Target, a helix-turn-helix protein from Alphaproteobacteria: MTPDQVLSIREALDLTQAELASVMGYGKAVRVSELERGARKPSPAAERLLKAYAAGYRPDDWPKVVSKKGADNG

Starting antibody Fv (heavy chain H: and light chain L:, each numbered sequentially): VH: QVQLQQSGAEVKKPGSSVKVSCKASGGIFFLLIISWVRQAPGQGLEWMGGISTVLDTANYAQKFQGRVTITADESTSTAYMELSSLRSEDTAVYYCAQHNQLIPNKHYWGKGTLVTVSS VL: SYVLTQPPSASGTPGQRVAISCSGSNSNIGRNDIHWYQQLPGAAPKLLIYSNNNRYSGVPDRFSGSNSGTSASLAISRLQSEDEADYYCAALDGGSPYMVFGGGTKVTVL

Computed backbone of the complex, before any changes:
Amino acid sequence: MTPDQVLSIREALDLTQAELASVMGYGKAVRVSELERGARKPSPAAERLLKAYAAGYRPDDWPKVVSKKGADNG
Amino acid sequence: QVQLQQSGAEVKKPGSSVKVSCKASGGIFFLLIISWVRQAPGQGLEWMGGISTVLDTANYAQKFQGRVTITADESTSTAYMELSSLRSEDTAVYYCAQHNQLIPNKHYWGKGTLVTVSS
Amino acid sequence: SYVLTQPPSASGTPGQRVAISCSGSNSNIGRNDIHWYQQLPGAAPKLLIYSNNNRYSGVPDRFSGSNSGTSASLAISRLQSEDEADYYCAALDGGSPYMVFGGGTKVTVL
Repeated sequence: MTPDQVLSIREALDLTQAELASVMGYGKAVRVSELERGARKPSPAAERLLKAYAAGYRPDDWPKVVSKKGADNG
Repeated sequence: QVQLQQSGAEVKKPGSSVKVSCKASGGIFFLLIISWVRQAPGQGLEWMGGISTVLDTANYAQKFQGRVTITADESTSTAYMELSSLRSEDTAVYYCAQHNQLIPNKHYWGKGTLVTVSS
Repeated sequence: SYVLTQPPSASGTPGQRVAISCSGSNSNIGRNDIHWYQQLPGAAPKLLIYSNNNRYSGVPDRFSGSNSGTSASLAISRLQSEDEADYYCAALDGGSPYMVFGGGTKVTVL
């Protein structure tokens, strides 16, 4: 998984780096920033979880963003 | 604008195969779900199968299981549908359609590819 | 297993309201995201209504959608001659490529 793919997933999920870090089990947004810049490669487990999120899986602690559902698919 | 460009019309003999291409432009191919839908003359829309590009997994309608293969090539932003063991009932317009549950108002259709199966 | 049923035809005169039903098993409609496509003669289908009741960009407000859990409906108010087309409901399954189409409804403007 490339840095641009990580960024594309986060943007499509409409999450901040901090929000994505939270649902990835990371302590800090900088962990996501490192993946998006290519300073660090996602682990195989992180890559599978990113793909699961991109495919629609949502854990119970997913950030709730009401305004994005069905209204803005751009 | 997002566009789906399909390969041209084909005339095939019974028992042969056809491979239809669908090139996506203007979007992020990695996140797309590409479905293949056919329409026989005077008939409704029939889903054949599709591929989740991010998961690199294809799903097929039970009717077409074993005859259809759907693939995607990220390097060329192109999806393919191959239908084997063609018969006259497979004469139809074959559409590719892009959709994504993350972006539910972004559904785009190719113009269709006419496949005619005749002896 | 999953089937969406539409009436094969509907008709009205200009200015009338026409409604098209889309009925299915709870599993299809229970996943909630019914989409409606318009297919003009000789054209590819186009998105009209997404996620039950949302109009696609540029679709007039005389088109509306609803979903009661086991049945969905497309309504066309103030019917116009350009509304003469085939209309399909469709269900999408979560993050999979799976789609189910209704049989289509031919709308005729008298």

All structures, and all verdicts on whether an edit helped binding, came from computation rather than measurement.

## Candidate 1

Given H:Ile103 to Ser and H:Asn105 to Tyr, both in CDR-H3, the variant was expected to roughly equal the parent, the starting design, in binding. H:Ile103 had made no lasting contact and H:Asn105 had only grazed target Asp72, so there was probably little to lose. The variant could not be placed reliably, leaving that explanation uncertain.

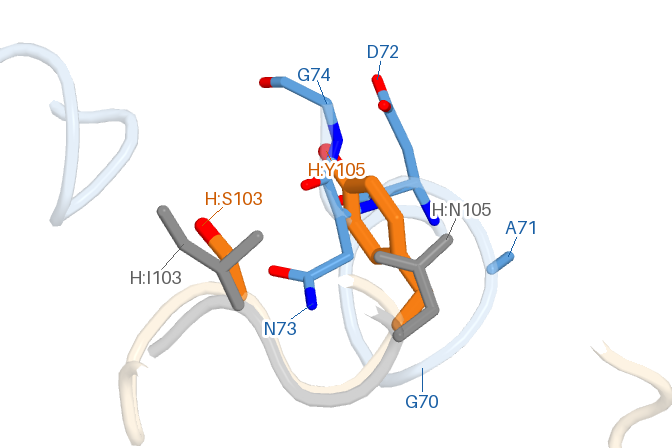
H:Ile103 to Ser and H:Asn105 to Tyr, laid onto the parent's pose near target Gly70 to Gly74, with old side chains gray, new ones orange and target residues blue. Only one of the repeated predictions is pictured each time, with dashes for its possible hydrogen bonds; the description keeps to bonds found in a majority of the models.

## Candidate 2

Our calculations indicated that H:Phe30 to Leu, H:Leu31 to Phe and H:Leu102 to Asn together disfavored complex formation. In the parent, CDR-H1 had set H:Phe30 against target Gln5 and Ile9, and H:Leu31 against Ser8. In CDR-H3, H:Leu102 had covered target Ala12, Leu13 and Ala54. A polar amide would suit that nonpolar patch poorly, but no dependable pose emerged and any of the edits could have contributed.

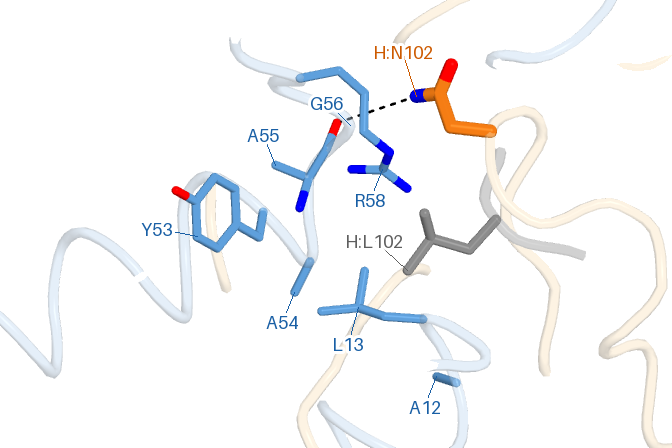
H:Leu102 to Asn, with target Ala12, Leu13, Ala54 and their neighbors.

## Candidate 3

In our computational screen, H:Ile103 to His, H:Asn105 to Arg and L:Gly94 to Leu were predicted to leave binding about unchanged. The pose shifted, and H:His103 leaned on target Ala12, while L:Leu94 in CDR-L3 brushed Ala55 and Gly56. H:Arg105 lost the faint contact with target Asp72, forming no steady salt bridge despite its opposite charge.

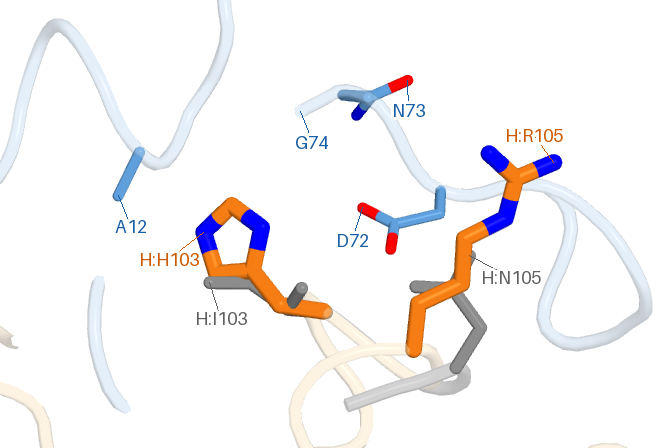
H:Asn105 to Arg and H:Ile103 to His, with target Ala12 and Asp72 to Gly74.

## Candidate 4

The binder bearing H:Asn100 to His, H:Ile103 to His and L:Ile29 to Leu was predicted to stick to the target better than the parent. None of the old residues had held a steady contact. In a shifted pose, H:His103 hydrogen-bonded to the backbone of target Ala12, H:His100 grazed the same residue, and H:Gln101 settled against Ala55. L:Leu29 in CDR-L1 stayed clear.

Histidine offers ring nitrogens for hydrogen bonding, which isoleucine lacks. It had brought no net gain in candidate 3, however, so its companions may have helped position it. This became the parent.

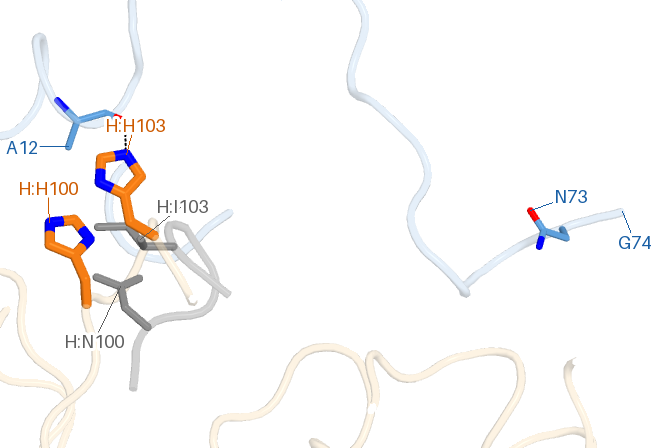
H:Ile103 to His and H:Asn100 to His, with target Ala12, Asn73 and Gly74.

## Candidate 5

Given L:Asn32 to Phe and L:Gly95 to Leu, the variant was expected to bind about as well as the parent. Position 32 in CDR-L1 engaged nothing before or after. L:Leu95 skimmed target Ala55 and Gly56, which the glycine had not steadily reached, and the pose moved to bring H:Leu31 onto Ile9. These additions apparently counted for little.

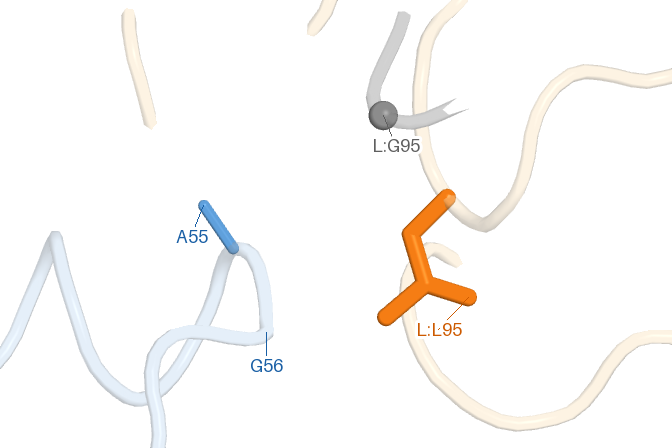
L:Gly95 to Leu beside target Ala55 and Gly56, with the parent laid onto the new pose.

## Candidate 6

Our calculations indicated that H:Ile28 to Thr, H:Asn105 to Glu and L:Gly95 to Ile were roughly neutral toward complex formation. The smaller threonine in CDR-H1 gave up a light touch on target Ser8, L:Ile95 gained one on Ala55, and position 105 remained unengaged. H:Leu31 again reached target Ile9 as the pose shifted. Small losses and gains may have cancelled.

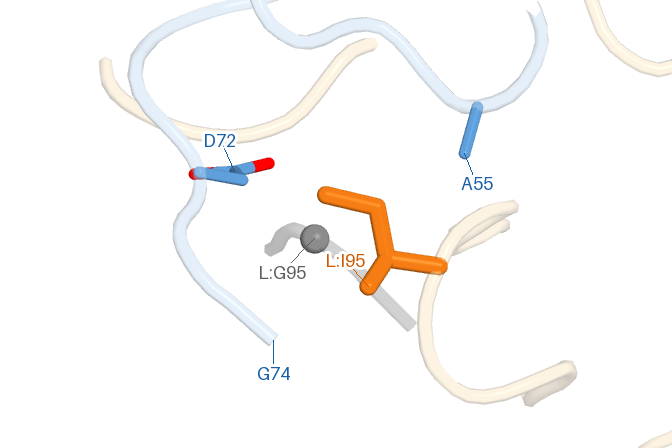
L:Gly95 to Ile with target Ala55, Asp72 and Gly74, the parent laid onto the new pose.

## Candidate 7

In our computational screen, H:Val54 to Trp and H:His100 to Leu were predicted to weaken binding greatly. H:Val54 in CDR-H2 had fitted against target Lys51 and Ala54, while H:His100 had just reached Ala12. The variant had no trustworthy pose. Tryptophan may have been too bulky for the valine's place against the helix, though the loss of the histidine could also have mattered.

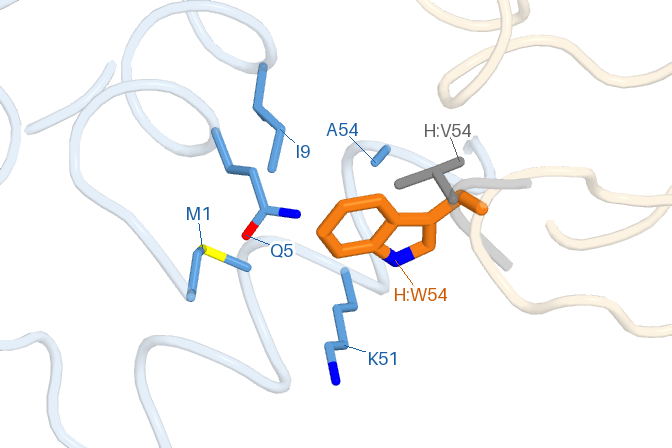
H:Val54 to Trp, with target Met1, Gln5, Ile9, Lys51 and Ala54.

## Candidate 8

The binder bearing H:Leu32 to Val and L:Ser96 to Leu was predicted to hold the target better than the parent. Neither position, in CDR-H1 and CDR-L3 respectively, made steady contact before or after. H:Leu31 gained target Ile9 while H:Gln101 lost Ala55. The smaller valine might have adjusted its loop, but the Ile9 contact had also appeared in neutral candidates, so the contacts did not explain the gain. Both edits were carried forward.

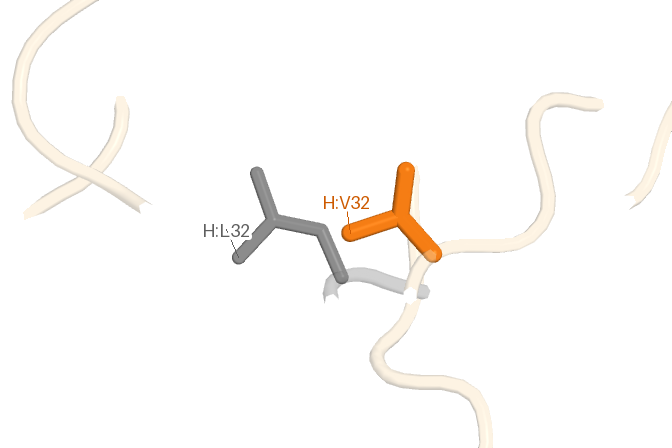
H:Leu32 to Val, with no target residue close enough to draw.

## Candidate 9

Given H:Phe30 to Tyr, H:Leu102 to Ile and L:Gly95 to Arg, the variant was expected to match the parent's binding, more or less. Although the pose shifted, tyrosine kept target Gln5 and Ile9, and isoleucine kept Ala12, Leu13 and Ala54. Preserving an aromatic ring at 30 and an aliphatic side chain of the same size at 102 seemed sufficient. L:Arg95 lay against target Ala55 and Gly56, where glycine had only grazed Ala55, with no evident benefit.

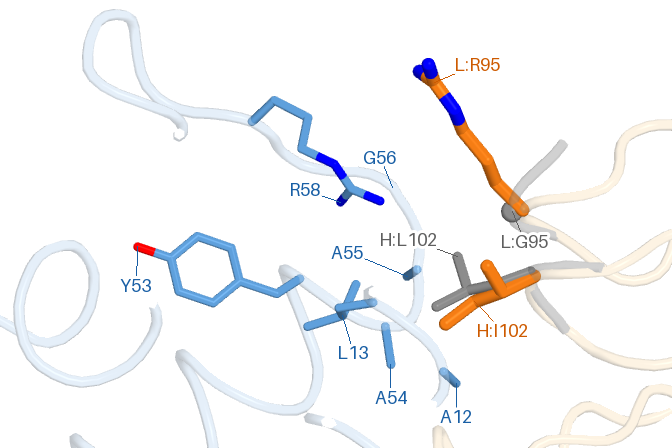
H:Leu102 to Ile and L:Gly95 to Arg, with target Ala12, Leu13, Tyr53 to Gly56 and Arg58.

## Candidate 10

Our calculations indicated that H:Ile34 to Val, H:Thr53 to Val and L:Asn32 to Phe favored complex formation. None of these positions held the target in either design, but H:Gln101 regained target Ala55. L:Phe32 had been part of neutral candidate 5, so the heavy-chain edits, in CDR-H1 and CDR-H2, may have helped by reshaping the support for contacting residues. No edit was isolated, and all three entered the parent.

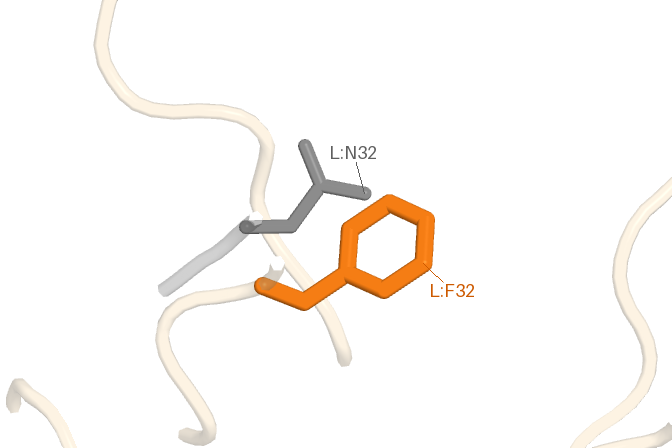
L:Asn32 to Phe, with no target residue within drawing range.

## Candidate 11

In our computational screen, H:Phe30 to Ile, L:Asp33 to Thr and L:Gly95 to Ser were predicted to weaken binding. The pose moved, and H:Ile30 kept target Gln5 but lost Ile9, suggesting that a short, branched side chain could not span what the ring had. L:Thr33 dropped the aspartate's contact with target Lys69 and removed a complementary charge, another possible cost. L:Ser95 brushed target Ala55 much as glycine had.

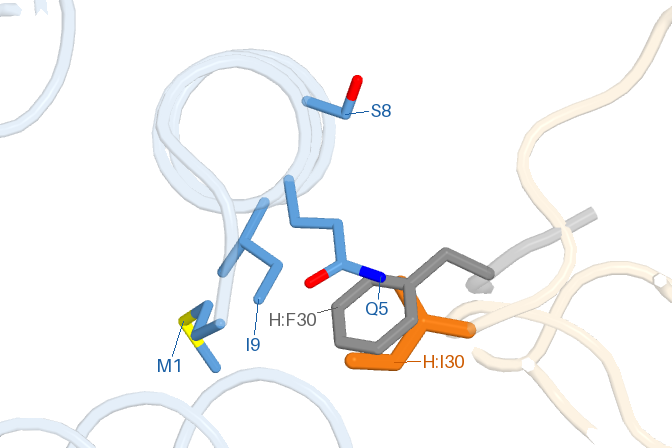
H:Phe30 to Ile, with target Met1, Gln5, Ser8 and Ile9.

## Candidate 12

The binder bearing H:Val54 to Ala, L:Asn52 to Tyr and L:Asn53 to Glu was predicted to stick less well than the parent. H:Ala54 lost the valine's contact with target Ala54 and only grazed Lys51, while H:Leu55 and H:Gln101 both came off target Ala55. In CDR-L2, position 52 traded a faint touch on target Lys69 for one on Gly70, which L:Glu53 also met. That new contact near the target's tail apparently could not offset looser packing along the helix.

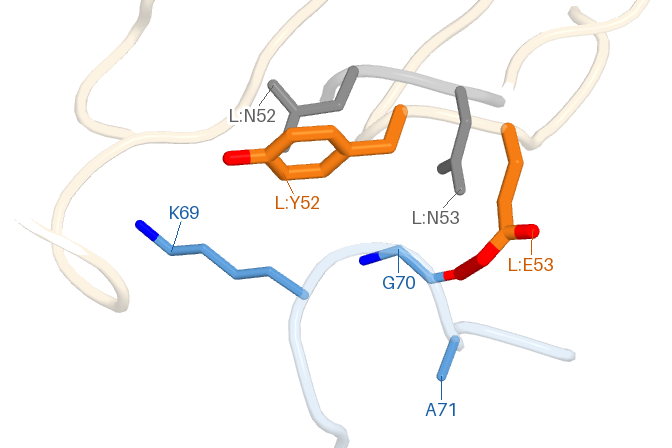
L:Asn52 to Tyr and L:Asn53 to Glu, with target Lys69, Gly70 and Ala71.

## Candidate 13

Given H:His99 to Ile and H:Asn105 to Glu, the variant was expected to surpass the parent in binding. Neither CDR-H3 position engaged the target before or after, but H:His103 now rested against target Ala12 in addition to its hydrogen bond. The edits may have settled the loop into a closer fit. H:Glu105 had appeared in neutral candidate 6, which hinted at a role for H:Ile99 without proving it. Both were kept in the new parent.

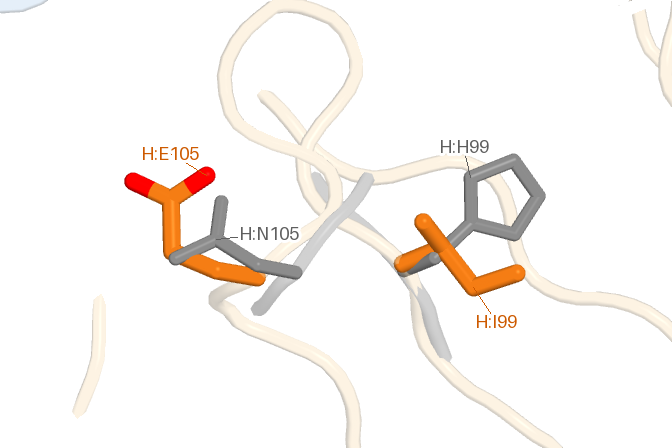
H:Asn105 to Glu and H:His99 to Ile, with no target residue near enough to show.

## Candidate 14

Our calculations indicated that H:Phe30 to Ser, H:Val54 to Thr and H:Leu102 to Phe strongly disfavored complex formation. No reliable pose was found, so the causes could only be inferred. Serine removed the ring that had covered target Gln5 and Ile9, and threonine introduced a hydroxyl where valine had met Lys51 and Ala54. Phenylalanine may have crowded the patch of target Ala12, Leu13 and Ala54 that had accepted leucine and isoleucine.

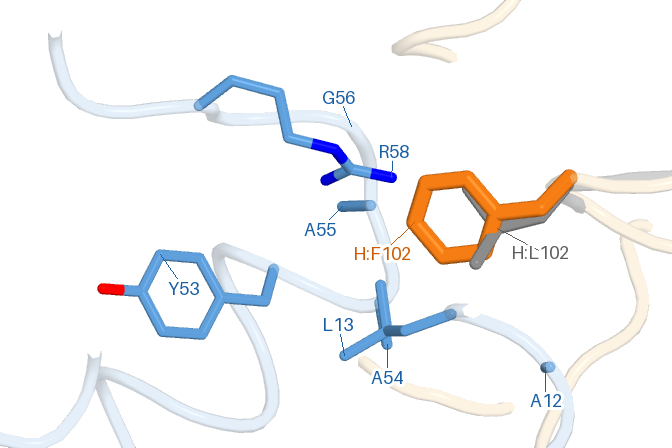
H:Leu102 to Phe, laid onto the parent's pose near target Ala12, Leu13, Ala54 and their neighbors.

## Candidate 15

In our computational screen, H:Ser52 to Ile in CDR-H2 and L:Asn28 to Asp in CDR-L1 were predicted to weaken binding. Neither position made steady contact in either design, yet the pose changed. H:Phe30 gained target Ser8, and H:Gln101 hydrogen-bonded to the backbone of Ala55. Meanwhile H:Leu31 lost target Ile9, and framework residue H:Glu74 lost its hydrogen bond to Gln5. The losses seemed to outweigh the gains.

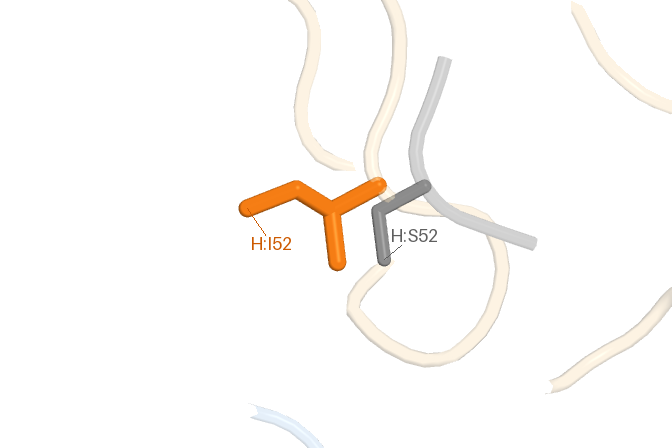
H:Ser52 to Ile, with no target residue close enough to draw.

## Candidate 16

The binder bearing H:His107 to Thr, L:Tyr56 to Pro and L:Gly95 to Leu was predicted to stick about as well as the parent. The first two positions, in CDR-H3 and CDR-L2, remained out of contact. In a shifted pose, L:Leu95 pressed against target Ala55, which glycine had merely brushed. Once again, extra bulk at this edge brought no apparent advantage.

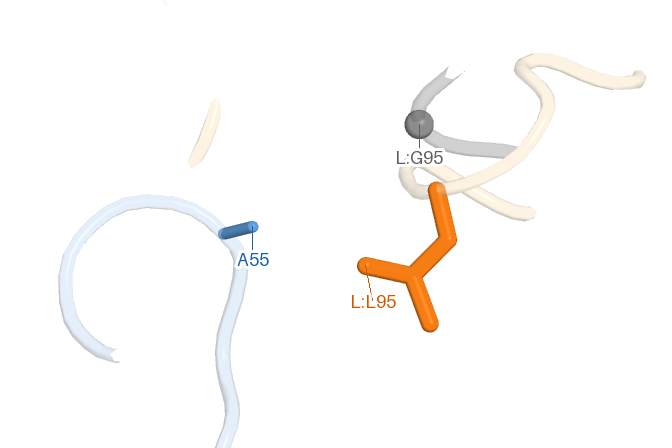
L:Gly95 to Leu, beside target Ala55.

## Candidate 17

Given H:Leu31 to Phe, H:Leu55 to Ala and H:His103 to Gly, the variant was expected to fall far short of the parent in binding. It could not be placed with confidence. Phenylalanine may have been too large for the leucine's place on target Ser8 and Ile9, and alanine too short to cover Lys51 and Ala55. Glycine left no side chain to engage target Ala12. The individual costs could not be separated.

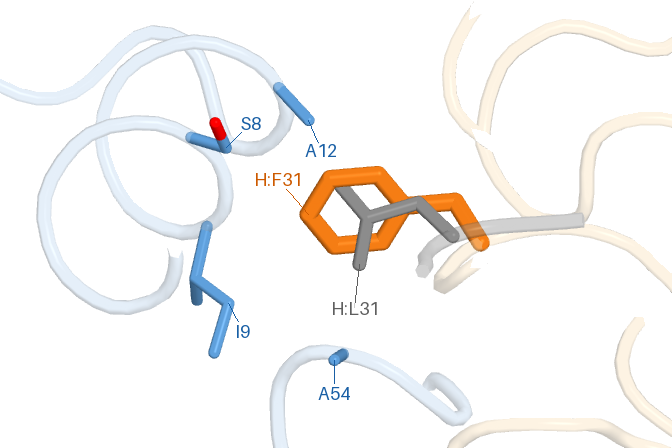
H:Leu31 to Phe, with target Ser8, Ile9, Ala12 and Ala54.

## Candidate 18

Our calculations indicated that H:Ile28 to Thr and H:His103 to Phe disfavored complex formation. Threonine only skimmed target Ser8, where isoleucine had made fuller contact. H:Phe103 still lay against target Ala12, but the backbone hydrogen bond disappeared, and H:Leu102 lost Leu13. Since H:Thr28 had been tolerated in candidate 6, the ring without nitrogens was the likelier cause, although the parent had changed in between.

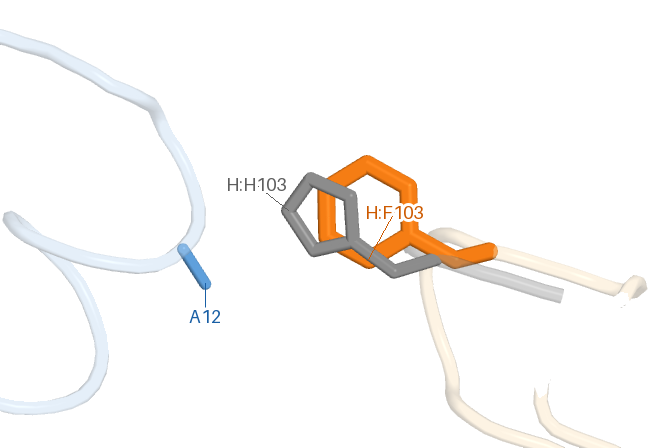
H:His103 to Phe, beside target Ala12.

## Final design and what the target wants

Candidate 13 was the best design overall, combining the edits of candidates 4, 8, 10 and 13. It was predicted to bind far better than the starting design, with moderate confidence in its modelled interface.

Final sequence: VH: QVQLQQSGAEVKKPGSSVKVSCKASGGIFFLVIVSWVRQAPGQGLEWMGGISVVLDTANYAQKFQGRVTITADESTSTAYMELSSLRSEDTAVYYCAQIHQLHPEKHYWGKGTLVTVSS VL: SYVLTQPPSASGTPGQRVAISCSGSNSNLGRFDIHWYQQLPGAAPKLLIYSNNNRYSGVPDRFSGSNSGTSASLAISRLQSEDEADYYCAALDGGLPYMVFGGGTKVTVL

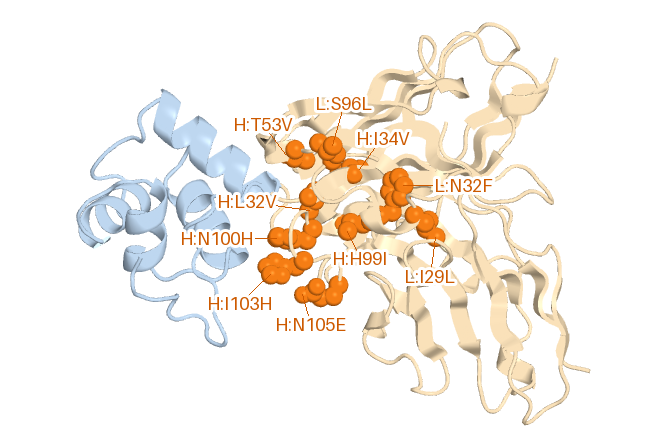
The whole final complex, with the target pale blue, the binder pale orange and side chains that differ from the start as orange spheres.

The predictions favored a largely nonpolar heavy-chain surface spanning two helical stretches of the target, Gln5 to Leu13 and Lys51 to Ala55. Because edits always came in groups, the preferences at individual positions remain inferences.

On the first stretch, they favored an aromatic ring at H:30, Phe or Tyr, over target Gln5 and Ile9. H:Leu31 covered Ser8 and Ile9, and H:Ile28 added a less critical contact with Ser8. Polar contacts came from H:Glu74 to target Gln5 and from H:His103, which both lay against Ala12 and hydrogen-bonded to its backbone.

Bridging the stretches, H:102 suited Leu or Ile against target Ala12, Leu13 and Ala54. On the second stretch, medium-sized aliphatic side chains were favored, with H:Val54 against target Lys51 and Ala54, and H:Leu55 against Lys51 and Ala55. H:Gln101 also rested on Ala55.

The predictions argued against losing the ring at H:30, placing bulky aromatics at H:31, H:54 or H:102, shrinking H:54 or H:55, making H:54 or H:102 polar, and giving up the hydrogen bond at H:103. Added light-chain contacts around target Ala55 and Gly56 offered little. The favored route was to preserve the nonpolar core, add a histidine beside target Ala12, and vary nearby non-contacting residues that might improve the fit of the loops.